User: My starting design is an 84-residue minibinder against a ribosomal protein eL8/eL30/eS12/Gadd45 domain-containing protein from a Candidatus Bathyarchaeota archaeon.

Target: MEATMAEKASLSSRLELLAKTGSFVAGFNEVYRLLLRGKLEGVIYVSSLPKPLLNKLSNAIELSKTPAVVYEGSRVVLGKALNLKHPASVIGILSQGESGILEDIKQNVKQG

Binder: SNKMSLEEIKENAELVVQMIANEPKEIDIFLSKGKDEQIDMLMDMPKHEFGGMDDPEIEKNVEKAIKDNYDKYVKKVKEAKAAQ

The two are predicted to dock like this:
Amino acid sequence: MEATMAEKASLSSRLELLAKTGSFVAGFNEVYRLLLRGKLEGVIYVSSLPKPLLNKLSNAIELSKTPAVVYEGSRVVLGKALNLKHPASVIGILSQGESGILEDIKQNVKQG
Amino acid sequence: SNKMSLEEIKENAELVVQMIANEPKEIDIFLSKGKDEQIDMLMDMPKHEFGGMDDPEIEKNVEKAIKDNYDKYVKKVKEAKAAQ
Repeated sequence: MEATMAEKASLSSRLELLAKTGSFVAGFNEVYRLLLRGKLEGVIYVSSLPKPLLNKLSNAIELSKTPAVVYEGSRVVLGKALNLKHPASVIGILSQGESGILEDIKQNVKQG
Repeated sequence: SNKMSLEEIKENAELVVQMIANEPKEIDIFLSKGKDEQIDMLMDMPKHEFGGMDDPEIEKNVEKAIKDNYDKYVKKVKEAKAAQ
């Protein structure tokens, strides 16, 4: 139980390092398009994603065999963690850089 | 170019409203705002989540669609608050 909260804090720190040293795309449509092309190394999405979008995203994640994790914070907090000037509901990782975020995603793979 | 239709604009706005309605903290933030700020919040999401907002004509059409359906969208968020 307590490990889940520590993992959330760790994920937030990983996101900041991803923003500084890696590359990612933000937003449902861009992530979905890249997933279908097999271009992403990982996906992060908020639990508040509407069911039609979650269903589409989950199917694309399955077909592309892309590691994915649910972010338990809001769109606003996720955007801020990545130093975006706007909220984001879905993040696609092109390169983790030095963040180590893909290892965290693979250890805590949860499909919404 | 890949321009949004009116149907896509309405669908995206409803998805945005559902995103807000799915999160108690977002419900509270949204309902704490006045009408103009609520409309600004609803305008921002299609730009960053769905793309296709770089054209001023599309942005104007999105704003109109949100304004035309404002009472419906606020009612949905209020109903989500009441269901907590």

How does it sit?

Expert: On the binder's first helix, L15, Q18 and M19 surround target P50, with L15 also reaching target L53. Binder N22 and E23 meet target S48, binder E26 and M45 meet target R75, and binder H48 rests against target H86. On the third helix, binder E49 bonds to target F28, N29, R75 and S89, while binder F50 lies against target F28, N29 and L53. All structures and outcomes here are computed predictions, untested by experiment.

User: Would the binder substitutions L15V, M19I and E23K help or hurt the interaction?

Expert: Hurt, badly, in the prediction. The original residues touch target P50, L53 and S48, and the variant has no reliable placement. Branched valine and isoleucine may fit the first helix less well. The starting design remains the baseline.

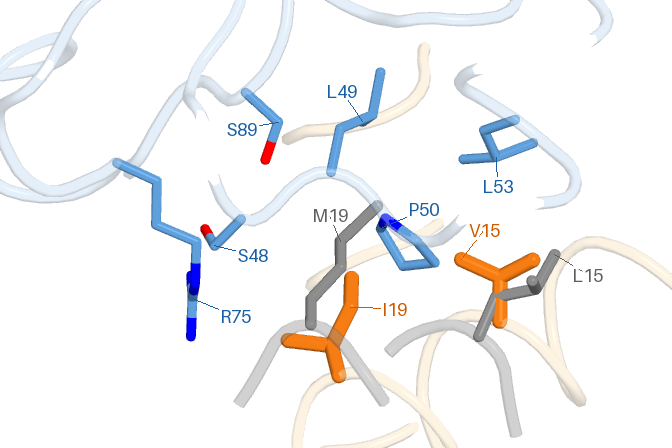
M19I and L15V are shown near target P50 and L53, with old side chains gray, new ones orange and target residues blue. Only one of the repeated predictions is pictured each time, with dashes for its possible hydrogen bonds; the description keeps to bonds found in a majority of the models.

User: Are K3H, E23D and K25M likely to strengthen binding?

Expert: Yes, the predicted gain is large. Binder E23 leaned on target S48, whereas the shorter D23 hydrogen-bonds from its loop to target S74 and the R75 backbone. On the second helix, K25 had no lasting contact, but M25 lies against target S74, V76 and V77, plausibly because methionine suits the nonpolar valines. Binder position 3 stays uninvolved. The credit cannot be divided, and all three enter the baseline.

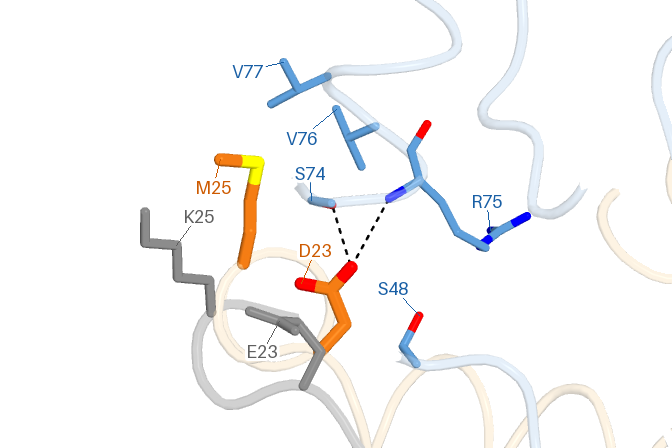
E23D and K25M are shown with target S48, S74, R75, V76 and V77.

User: Before I order L15K, M25K and I29M, do they hurt binding?

Expert: Yes, predicted binding suffers greatly, with no dependable arrangement. Lysines replace nonpolar residues facing target P50, L53, V76 and V77, where charge is probably unwelcome. Binder I29 only grazes target V76.

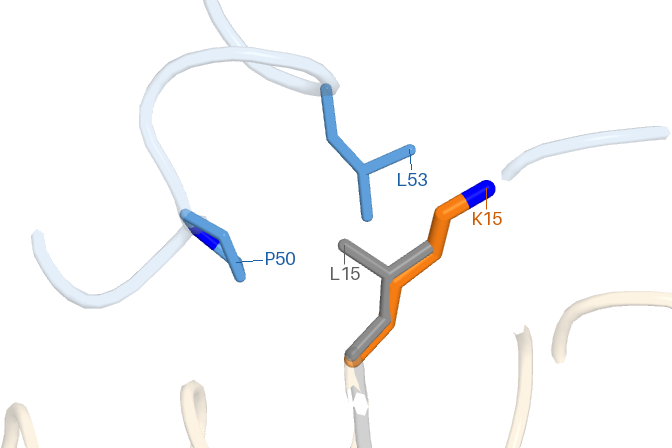
L15K is shown beside target P50 and L53.

User: Would L15P, N22D and F50M help or hurt?

Expert: They are predicted to hurt severely, leaving the binder's position uncertain. Proline may distort the helix facing target P50, aspartate may lose N22's hydrogen bond to the target S48 backbone, and methionine lacks the ring that meets target F28.

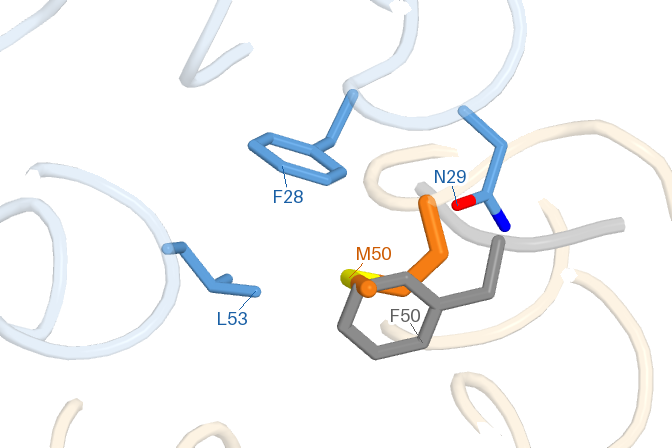
F50M is shown with target F28, N29 and L53.

User: Are N22D, E26D and F50E likely to strengthen binding?

Expert: No, they are expected to weaken it sharply, and no clear complex emerges. E26D shortens the side chain that forms a salt bridge with target R75, while F50E brings charge toward target F28 and L53, probably a poor match.

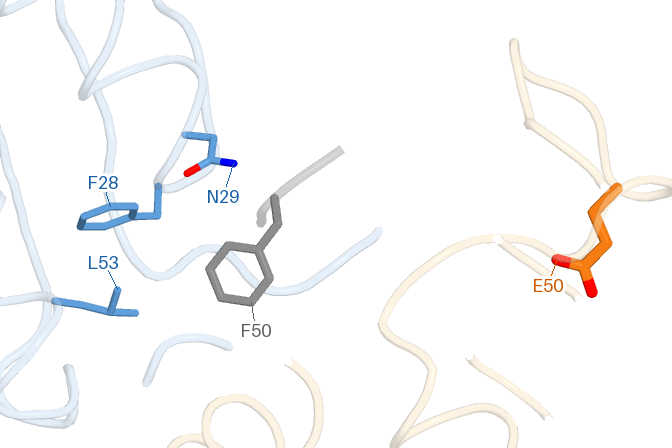
F50E is overlaid on the baseline pose near target F28, N29 and L53.

User: Before M25E, E26L and A65T go on the order sheet, do they hurt?

Expert: Yes, modelled binding is far worse. Binder E25 hydrogen-bonds to target S74 and touches V76, but loses methionine's contact with V77. Binder L26 still touches target R75, without the salt bridge, and binder D23 lets go of target S74. Position 65 makes no steady contact either way.

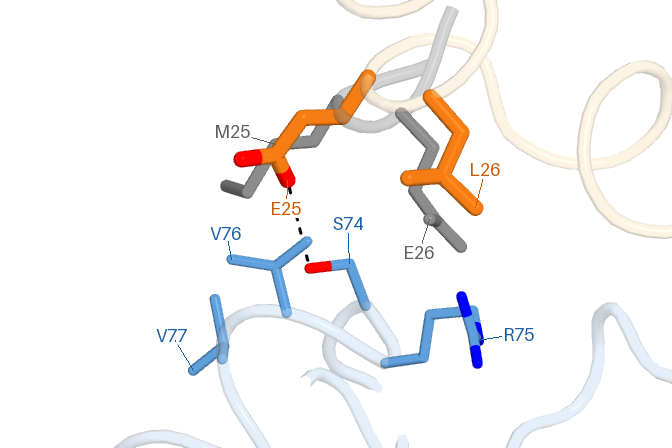
M25E and E26L are shown with target S74 through V77.

User: Would Q18N, D23E and E49D help or hurt?

Expert: Hurt, heavily, by prediction, with no trustworthy placement. Binder Q18 touches target P50, D23 bonds to target S74, and E49 links target F28, R75 and S89. Every charge is preserved, which suggests that side-chain length matters somewhere among them.

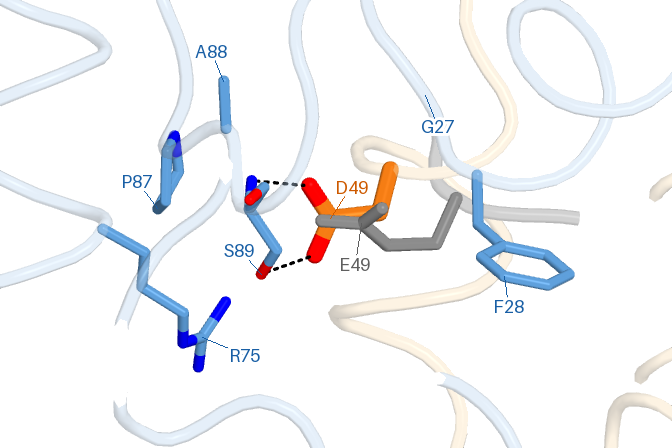
E49D is shown with target F28, R75 and S89.

User: Are D23F, M25F and E49L likely to strengthen binding?

Expert: No, a large loss is predicted, and the binder finds no convincing seat. The new side chains at 23 and 49 cannot hydrogen-bond to target S74 or S89, and extra nonpolar bulk apparently fails to compensate.

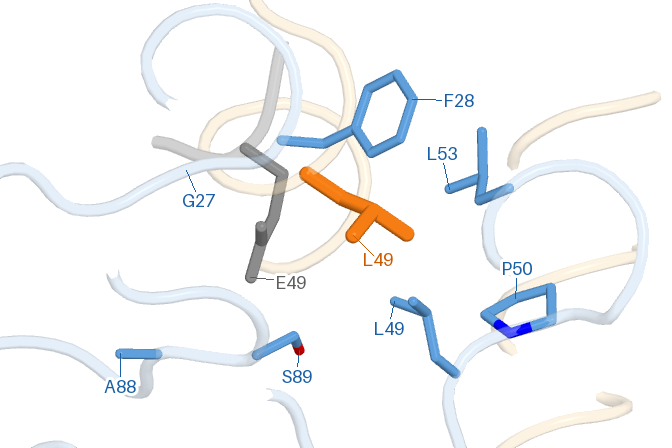
E49L is shown with target G27, F28, A88 and S89.

User: Before I order L15F, Q18N and E26R, does binding suffer?

Expert: Yes, greatly, according to the prediction, which leaves the complex unresolved. Binder E26 pairs with target R75, so arginine there could turn attraction into repulsion. The other substitutions alter residues resting on target P50.

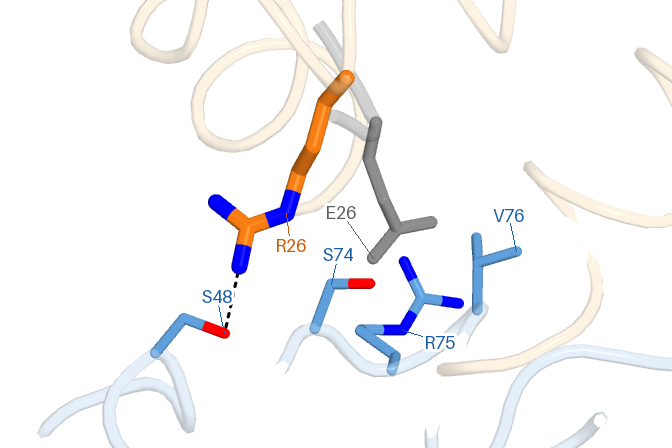
E26R is shown with target S74, R75 and V76.

User: Would L15Y, E26T and F50V help or hurt?

Expert: Hurt, by a wide predicted margin. The binder shifts: Y15 keeps target L53 but loses P50, T26 has a hydrogen bond to target R75 in place of the salt bridge, and V50 holds target F28 and N29 only through its backbone. Binder N22 stops nestling against target S48, and D23 leaves target S74. New contacts join binder D23, E49 and G51 to target R75, P87 and N29 respectively, but seemingly cannot replace the lost fit.

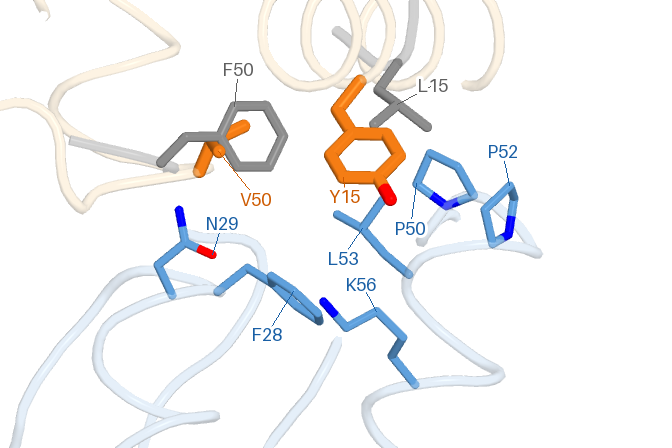
F50V and L15Y are shown with target F28, N29, P50 and L53.

User: Are L15I, E26K and F50Q likely to strengthen binding?

Expert: No, computed binding is much weaker, with no reliable geometry. Lysine reverses the charge facing target R75, and glutamine puts a polar group where a ring met target F28 and L53. Either could mask the effect of the milder L15I.

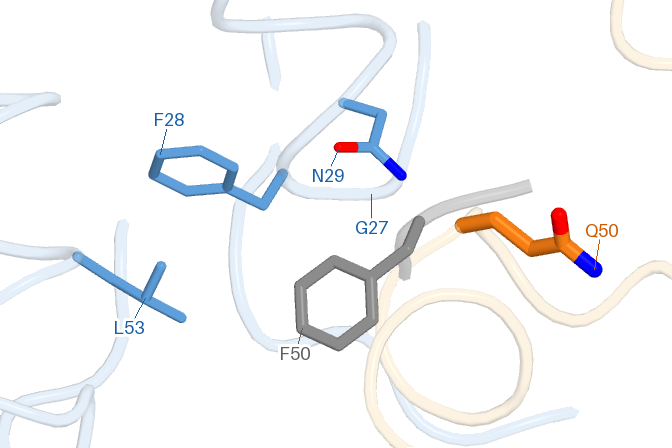
F50Q is shown with target F28, N29 and L53.

User: Before I commit to M45V, E49K and F50E, do they hurt?

Expert: Yes, predicted binding falls steeply. The binder sits differently, with position 45 moving from target R75 to H86. Binder K49 and E50 make no lasting contacts, so their predecessors' hold on target F28, N29 and S89 is gone, plausibly through mismatched charges.

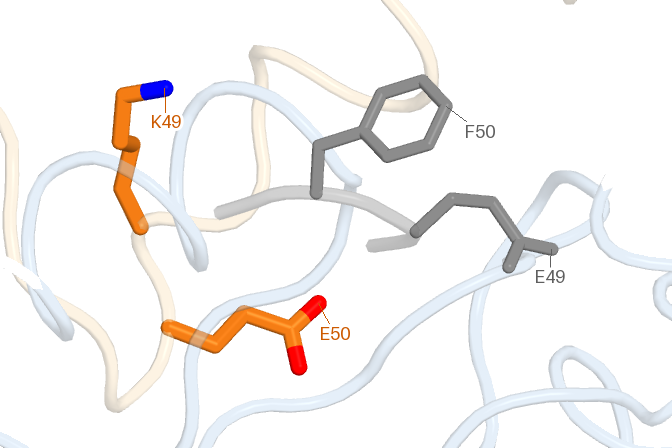
E49K and F50E are shown with the baseline binder superimposed on the variant.

User: Would D23N, I29Q and E49R help or hurt?

Expert: They are expected to hurt greatly, and no placement is credible. Binder D23 and E49 both engage target R75, so removing their negative charges and adding a positive one probably disfavors that spot. Binder I29 has only a faint contact to lose.

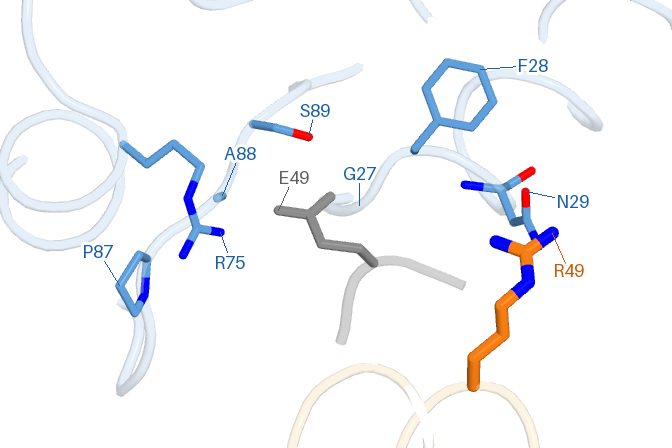
E49R is overlaid on the baseline pose near target F28, R75 and S89.

User: Are D23Y, M25L and E49F likely to strengthen binding?

Expert: No, the prediction is far worse, without a settled arrangement. Leucine keeps position 25 nonpolar, but rings replace the acids that bond to target S74, R75 and S89, and may be too bulky for those polar sites.

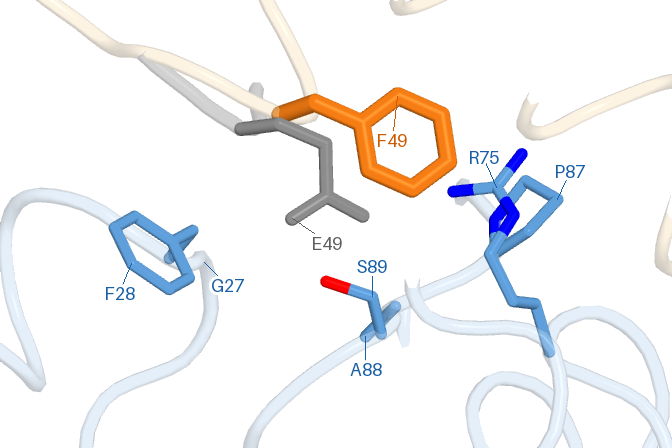
E49F is overlaid on the baseline pose near target F28, R75 and S89.

User: Before I order A65T, K67L and K72D, do they hurt binding?

Expert: No, they are actually predicted to help. All lie on the binder's fourth helix, without steady target contact before or after, so the contacts do not explain the gain. The three join the baseline.

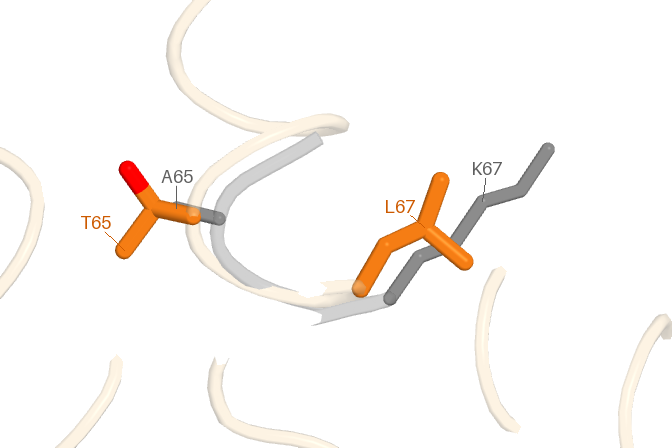
A65T and K67L are shown on the binder, with no target residue close enough to draw.

User: Would L15W, E26D and E49Q help or hurt that baseline?

Expert: Hurt, severely, in the model, which cannot place the binder with confidence. Both acids paired with target R75 change, one shortened and one neutralized, and tryptophan may crowd target P50 and L53.

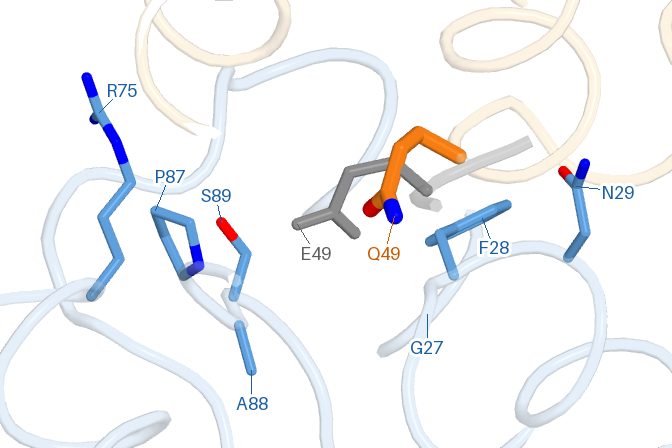
E49Q is shown with target F28, N29, R75 and S89.

User: Are M19I, H48S and F50L likely to strengthen binding?

Expert: No, expect much weaker binding, with no well-defined complex. The original residues cover target P50, H86 and F28 respectively. Isoleucine and leucine stay nonpolar, so shape may matter, though losing the histidine could also be responsible.

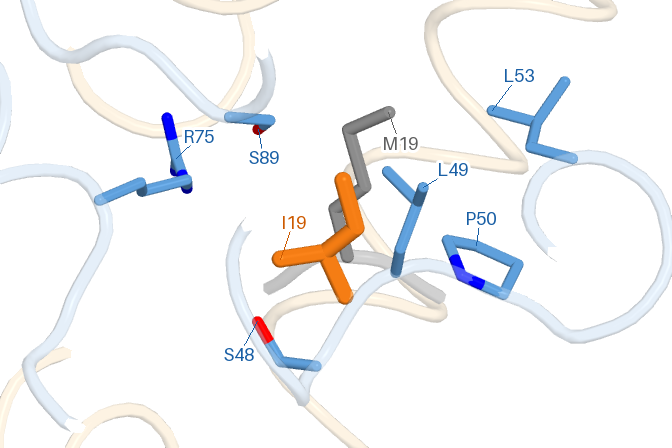
M19I is shown with target S48, L49, P50 and L53.

User: Before I order M19Y, I29F and E49L, do they hurt?

Expert: Yes, predicted binding drops sharply, and the docking is uncertain. Leucine cannot reproduce E49's side-chain bonds to target R75 and S89, while the added rings may crowd target P50 and V76.

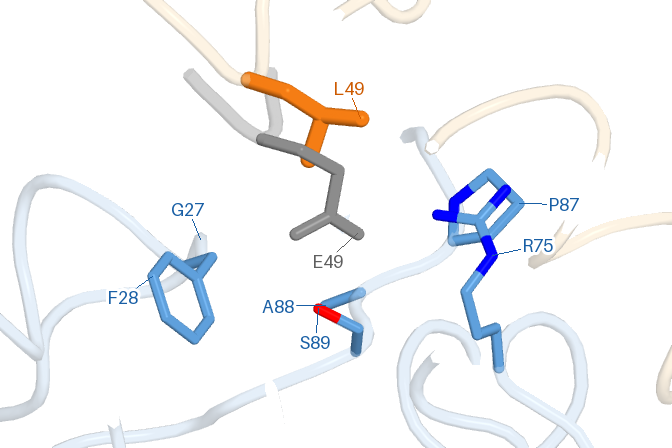
E49L is overlaid on the baseline pose near target F28, R75 and S89.

User: Would L15D, N22D and E49N help or hurt?

Expert: Hurt, with a large predicted loss and no dependable placement. Aspartate probably suits target P50 and L53 poorly, N22D alters the partner of target S48, and asparagine lacks the charge that E49 offers target R75.

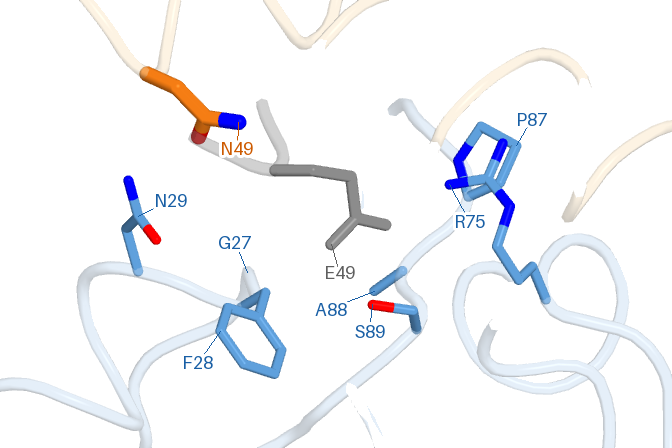
E49N is shown with target F28, N29, R75 and S89.

User: Which design comes out best overall?

Expert: The baseline carrying K3H, E23D, K25M, A65T, K67L and K72D. It is predicted to bind far better than the start, with a confidently modelled interface.

Sequence: SNHMSLEEIKENAELVVQMIANDPMEIDIFLSKGKDEQIDMLMDMPKHEFGGMDDPEIEKNVEKTILDNYDDYVKKVKEAKAAQ

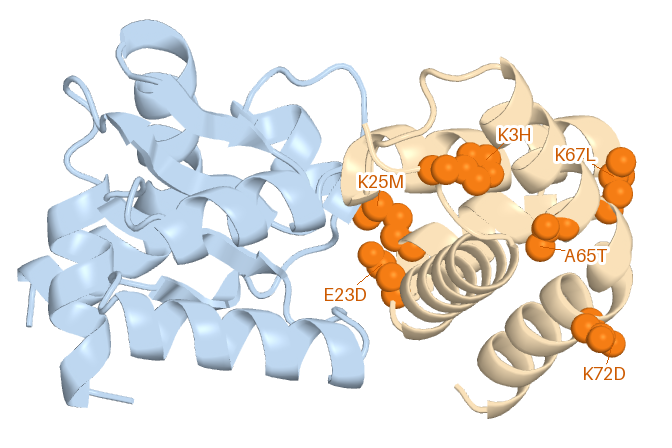
The final complex is shown with the target pale blue, the binder pale orange and side chains that differ from the start as orange spheres.

User: What does this target want from a binder?

Expert: Every round changes several residues, so preferences at single positions are inferences. The predictions favor glutamates at binder 26 and 49 to pair with target R75, with E49 also bonding to target S89 and the F28 and N29 backbone. They favor an aromatic F50 against target F28 and L53, and nonpolar L15 and M19 around target P50. Along the rest of the interface, they favor N22 for the target S48 backbone, a short acid at 23 for target S74, and methionine at 25 for target V76 and V77.

They argue against positive charge facing target R75, shortening or neutralizing its acidic partners, charge on the nonpolar patches, and bulky rings in place of hydrogen-bonding side chains. Even conservative substitutions fare poorly in combination here, so the predictions favor matching length and shape as well as chemistry.